A binder for this copper chaperone faces a chemically mixed site, made largely of loops, where cysteines and exposed backbone lie among acidic, basic and a few hydrophobic side chains. Covering such a surface means displacing water from polar groups that then need new partners. All structures and effects described here come from a structural model and are plausible predictions, untested by experiment.

Target: MMETVLEVKGMTCGHCKSAVEVAAKEVAGVSEAAADIEQGIATITHDESVNIEDVKQSIEDQGYDVK

Starting antibody Fv: VH: QVQLVQSGAEVKKPGASVKVSCKGSGYNDKPDDAHWVRQAPGQRLEWIGEINMNDGQTAYNQKFKGRVTLTVDISASTAYMELSSLRSEDTAVYYCARDKGEEFFTIWGQGTLVTVSS VL: DVVMTQSPLSLPVTPGEPASISCRSSQSLQLKNGRNLLNWYLQKPGQSPQLLIYGASNRASGVPDRFSGSGSGTDFTLKISRVEAEDVGVYYCMQFLEFPHTFGQGTKVEIK

Numbering is sequential along each chain. Antibody residues are marked VH or VL, and unmarked residues belong to the target. Each step mutates the template, the best design so far, which is replaced only when a variant ranks higher.

Step 1 changes VH asparagine 52 to aspartate and VL lysine 32 to arginine, and the predicted effect is neutral. VH Asp52 and VH Asp55 form salt bridges with Lys17, while VL Arg32 keeps the bridge to Glu60 and adds one to Asp65. These charge pairs may only repay the cost of shedding water.

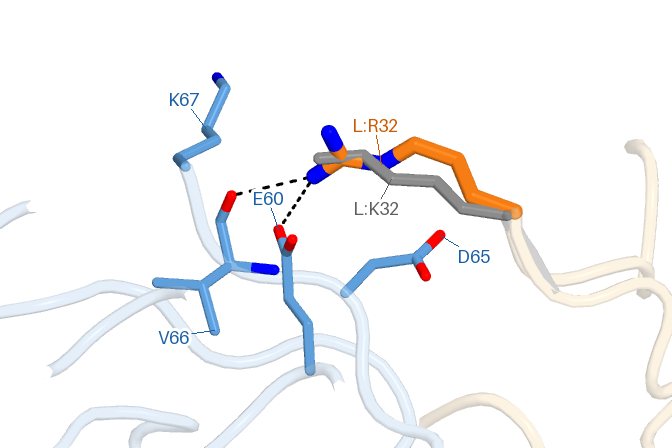
VL lysine 32 (gray, old) to arginine (orange, new), with target Glu60, Asp65, Val66 and Lys67 in blue. The close-ups each come from a single predicted structure, whose polar contacts are dashed; only those that persist from model to model count as bonds in the text.

Step 2, VH alanine 59 to aspartate, ranks lower. A methyl group resting against Ile37 and Glu38 gives way to a carboxylate near Glu38, and the like charges probably repel.

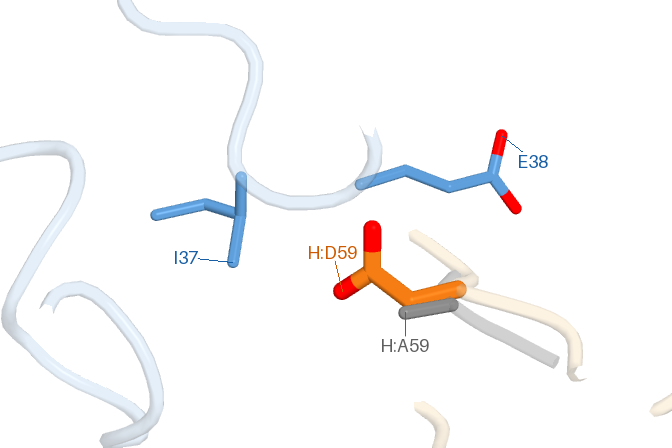
VH alanine 59 to aspartate, beside Ile37 and Glu38.

Step 3 combines VH aspartate 33 to threonine, VL leucine 31 to glutamine and VL phenylalanine 96 to glycine, and is predicted to impair binding. VH Thr33 loses the aspartate's packing on Cys13 and hydrogen bond to the Gly14 backbone. VL Gln31 trades contact with Lys9 and Asp65 for a bond to the Gly63 backbone. VL Gly96 still bonds to Thr12 through its main chain, so suspicion falls on the other mutations.

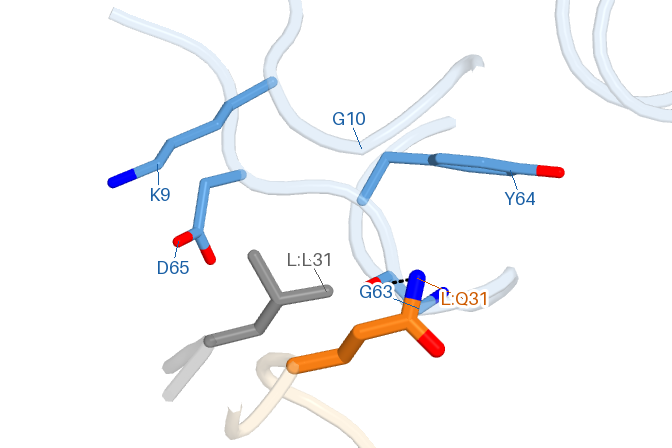
VL leucine 31 to glutamine, with Lys9, Gly63 and Asp65.

In step 4, VL leucine 31 to glycine, VL arginine 35 to serine and VL phenylalanine 96 to leucine together rank far lower. The model cannot place this variant reliably. Removing the leucine's packing on Lys9 and Asp65 and the arginine's bond to the Gly63 backbone may leave CDR-L1 poorly anchored.

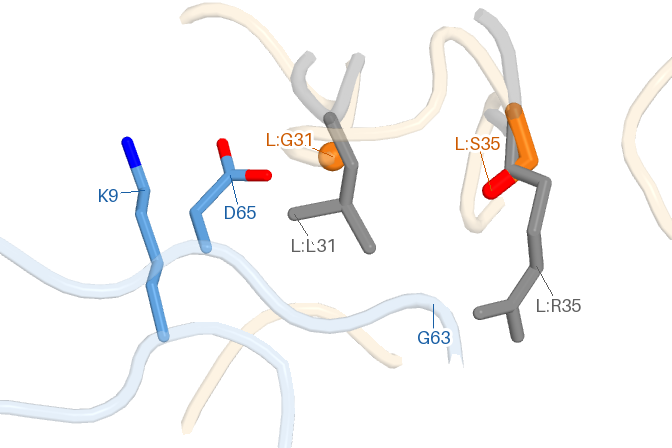
VL leucine 31 to glycine and VL arginine 35 to serine, overlaid on the template's pose near Lys9, Gly63 and Asp65.

Step 5, VL phenylalanine 96 to tyrosine with VL leucine 97 to methionine, ranks about the same. VL Tyr96 preserves the main-chain bond to Thr12. VL Met97 only grazes Lys9, where leucine packed, which suggests some latitude here.

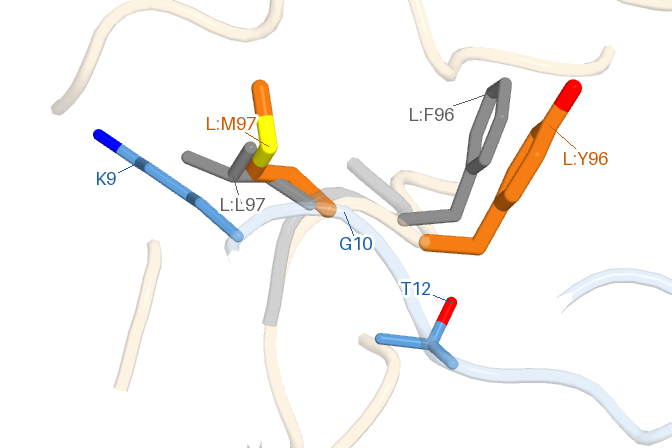
VL leucine 97 to methionine and VL phenylalanine 96 to tyrosine, near Lys9, Gly10 and Thr12.

Step 6 mutates VH alanine 59 to asparagine, with a negative predicted effect. The amide hardly engages Ile37 or Glu38, and VL Phe99 also loses Glu38. Since neutral asparagine and charged aspartate both fall short, this position probably prefers a small nonpolar group.

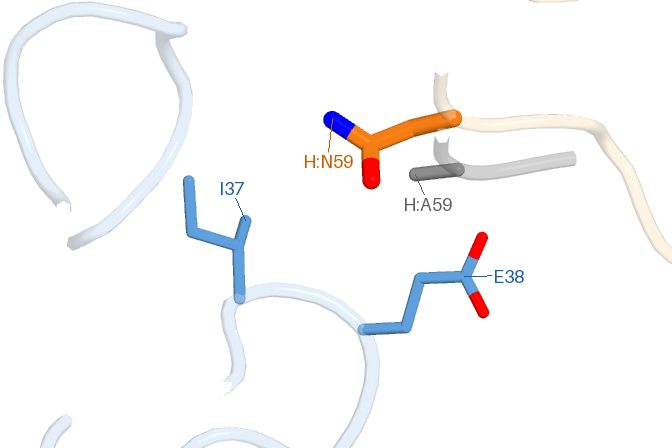
VH alanine 59 to asparagine, beside Ile37 and Glu38.

Step 7, VL lysine 32 to tyrosine, leaves predicted binding essentially unchanged. The salt bridge to Glu60 and the bond to the Val66 backbone disappear, but the ring lies against Glu60 and Asp65, and the main-chain bond to Asp65 survives. Positive charge seems dispensable here.

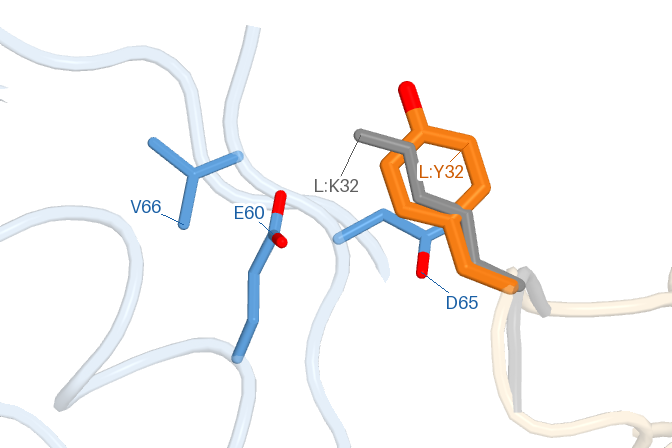
VL lysine 32 to tyrosine, with Glu60, Asp65 and Val66.

Step 8, VL phenylalanine 99 to leucine, is predicted to improve binding. The smaller side chain keeps Thr12 and Ile37 but releases Glu38. Meanwhile VH Asp33 gains packing on Gly14 and hydrogen bonds to the backbone and side chain of His15, so the benefit may come from a shift in how the Fv sits. This variant becomes the template.

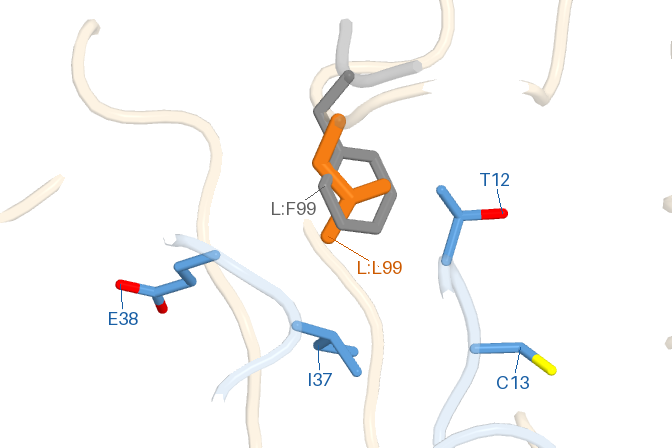
VL phenylalanine 99 to leucine, among Thr12, Cys13, Ile37 and Glu38.

Step 9 pairs VH phenylalanine 104 to aspartate with VL leucine 31 to arginine and ranks lower. VH Asp104 bonds to His15 instead of covering Cys13, and VL Arg31 leaves Asp65 for Gly63 and Tyr64. VH Asp33 also loses its bonds to His15. The new polar contacts apparently do not make up for these losses.

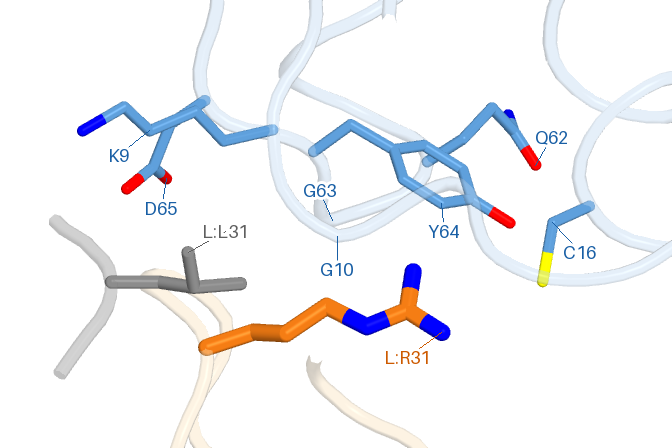
VL leucine 31 to arginine, near Gly63, Tyr64 and Asp65.

Step 10 introduces VH aspartate 33 to glycine, VH phenylalanine 104 to tyrosine and VL leucine 31 to isoleucine, and the predicted effect is strongly negative. Neither new VH residue holds a stable contact, so their grip on Cys13, Gly14 and His15 is gone. VL Ile31 still meets Asp65, making the VH mutations the likelier cause.

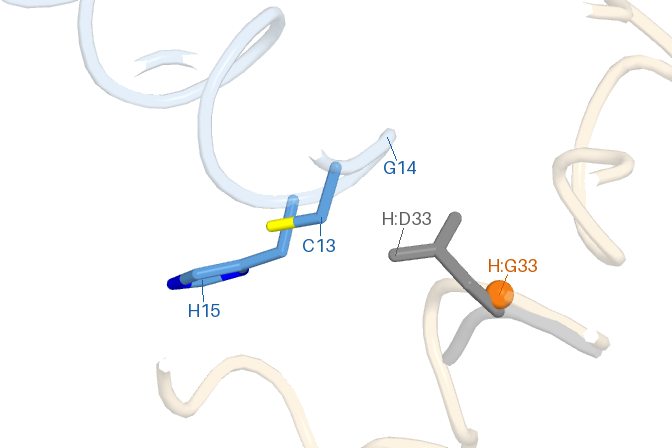
VH aspartate 33 to glycine, beside Cys13, Gly14 and His15.

With VH glutamine 57 to aspartate, VH alanine 59 to lysine and VL lysine 32 to leucine, step 11 is far less likely to bind, by the model. No dependable pose emerges to explain why. Lysine might seem a natural partner for Glu38, but its length may be unwelcome where alanine sat.

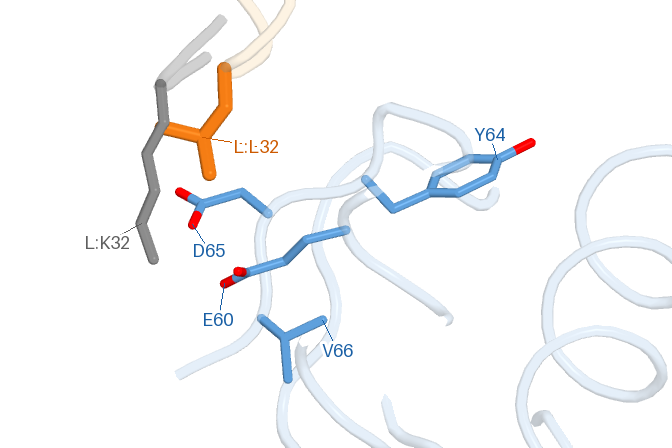
VL lysine 32 to leucine, with Glu60, Asp65 and Val66.

Step 12 brings VL asparagine 33 to arginine, VL phenylalanine 96 to histidine and VL leucine 99 back to phenylalanine, and it ranks higher. Where asparagine merely brushed Gly63, VL Arg33 lies along Glu60 and Asp61, bonding to the backbone of the former and forming a salt bridge with the latter. VL His96 keeps the main-chain bond to Thr12. VL Phe99 recovers Glu38, while VH Asp33 gives up its gains from step 8. The arginine's reach into an acidic patch is a plausible explanation, though it is not tested alone. All three mutations enter the template.

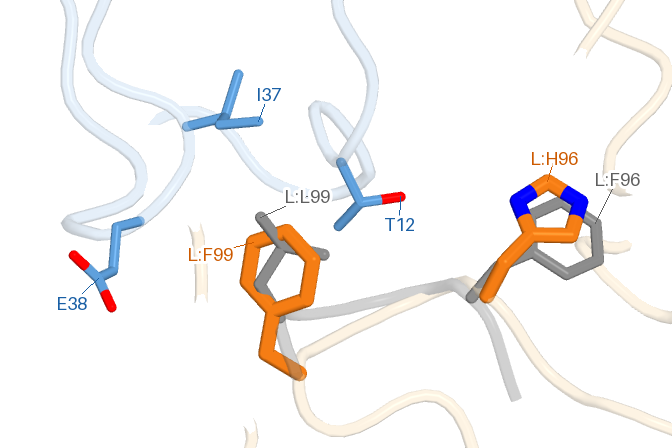
VL leucine 99 to phenylalanine and VL phenylalanine 96 to histidine, near Thr12, Ile37 and Glu38.

Step 13 changes VH glutamate 50 to glutamine and VL leucine 37 to phenylalanine, with a positive predicted effect. Both old residues scarcely reached the target. VH Gln50, whose amide can donate a hydrogen bond as a carboxylate cannot, now bonds to the Thr12 backbone. VL Phe37 rests on Gly10, where the lack of a side chain leaves room for a ring. Nearby, VL Leu31 gains Tyr64 and VL Lys32 loses its bond to Val66. Either mutation may be responsible, and both are carried forward.

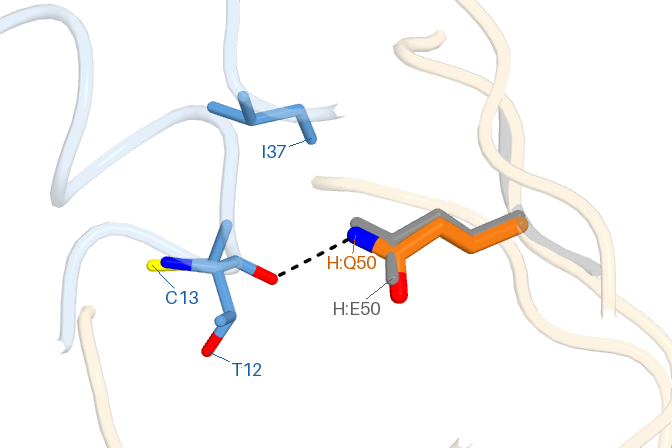
VH glutamate 50 to glutamine, with Thr12, Cys13 and Ile37.

In step 14, VH aspartate 33 to serine, VH phenylalanine 104 to glutamate and VL leucine 97 to aspartate are predicted to impair binding severely. VL Asp97 forms a salt bridge with Lys9, but VH Ser33 loses the hold on Cys13 and Gly14, and VH Glu104 sets a charge against Cys13. The disturbance around this cysteine probably outweighs the new bridge.

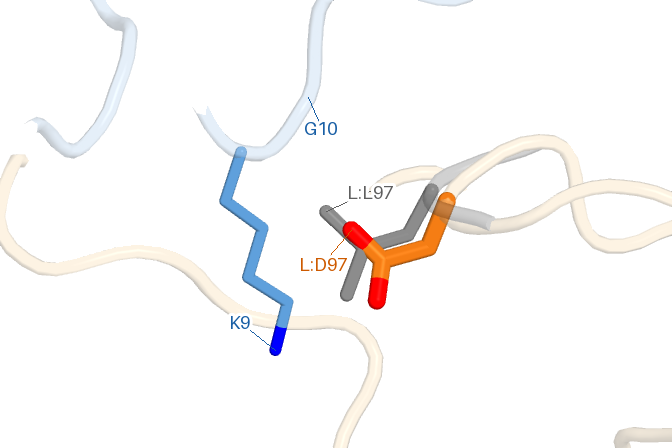
VL leucine 97 to aspartate, beside Lys9 and Gly10.

Step 15, VL leucine 31 to lysine, VL lysine 32 to tyrosine and VL arginine 35 to leucine, ranks far lower. VL Lys31 pairs with Asp65 but approaches the like charge of Lys9. VL Tyr32 lacks the main-chain bond to Asp65, VL Leu35 rests on Gly63, and VL Arg33 loses Glu60. Tyrosine was tolerated in step 7, which points toward the other mutations or the combination.

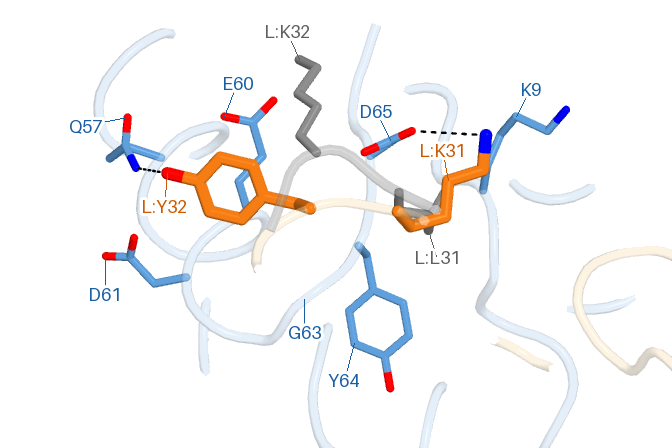
VL lysine 32 to tyrosine and VL leucine 31 to lysine, near Lys9, Glu60, Gly63 and Asp65.

Step 16 mutates VH glutamine 57 to tryptophan and VH glutamate 102 to methionine, and the model finds binding less likely. VH Trp57 gains packing on Ile37, but VH Ala59 and VH Tyr60 lose Glu38, and VH Asp55 loses its bridge to Lys17. VH Glu102 lay against His15 and Cys16 and bonded to Tyr64, whereas methionine only skims His15. Either set of losses could explain the drop.

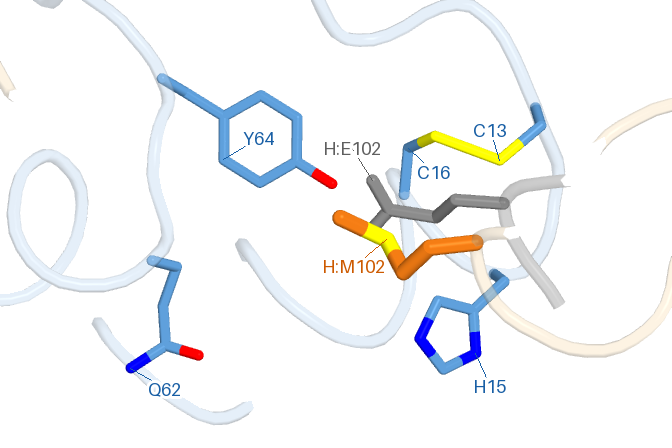
VH glutamate 102 to methionine, with His15, Cys16 and Tyr64.

Step 17, VL leucine 31 to aspartate, has a strongly negative predicted effect. Packing on Lys9, Tyr64 and Asp65 falls away, and VH Glu102 loses Cys16 and Tyr64. This single mutation shows that the position matters, probably because a short carboxylate cannot supply leucine's nonpolar surface and is repelled by Asp65.

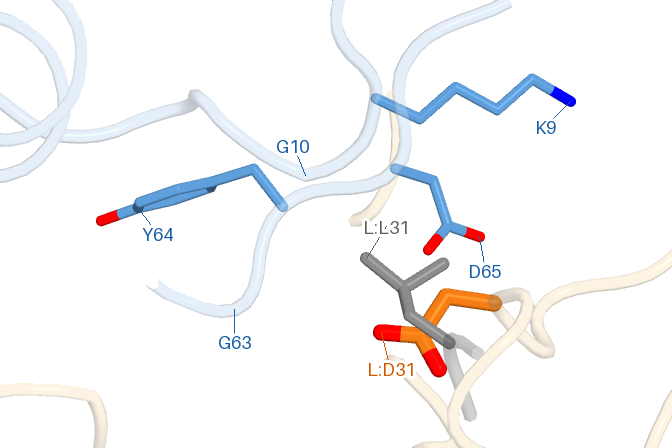
VL leucine 31 to aspartate, near Lys9, Gly63, Tyr64 and Asp65.

The best design is the template from step 13, which ranks far higher than the start and has a confidently predicted interface. It differs from the start by VH Gln50, VL Arg33, VL Phe37 and VL His96.

Final design: VH: QVQLVQSGAEVKKPGASVKVSCKGSGYNDKPDDAHWVRQAPGQRLEWIGQINMNDGQTAYNQKFKGRVTLTVDISASTAYMELSSLRSEDTAVYYCARDKGEEFFTIWGQGTLVTVSS VL: DVVMTQSPLSLPVTPGEPASISCRSSQSLQLKRGRNFLNWYLQKPGQSPQLLIYGASNRASGVPDRFSGSGSGTDFTLKISRVEAEDVGVYYCMQHLEFPHTFGQGTKVEIK

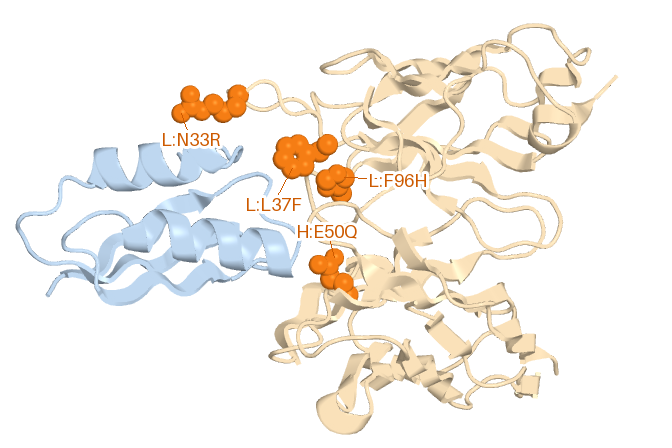
The whole final complex, with the target pale blue, the binder pale orange and side chains that differ from the start as orange spheres.

For this target, the predictions favor a binder that holds both the cysteine-bearing segment and the acidic stretch from Glu60 to Asp65. Around the cysteines, they favor VH Asp33 and VH Gln50 bonding to backbone, the nonpolar ring of VH Phe104 on Cys13, and VH Glu102 reaching Cys16 and Tyr64. Along the acidic stretch, they favor hydrophobic VL Leu31 and long, positive VL Arg33. VL Phe37 covers Gly10, while Ile37 and Glu38 are best met by a small VH Ala59 and a hydrophobic residue at VL 99, where leucine ranks above phenylalanine when compared alone. VL 32 and VL 96, which bond through their main chains, allow some variety.

The changes to avoid, by the model, are charged or polar residues at VL 31, larger polar ones at VH 59 and, on the evidence of combined mutations only, replacements for VH Asp33 or VH Phe104. An added salt bridge is not expected to rescue a design that gives up this packing and backbone recognition.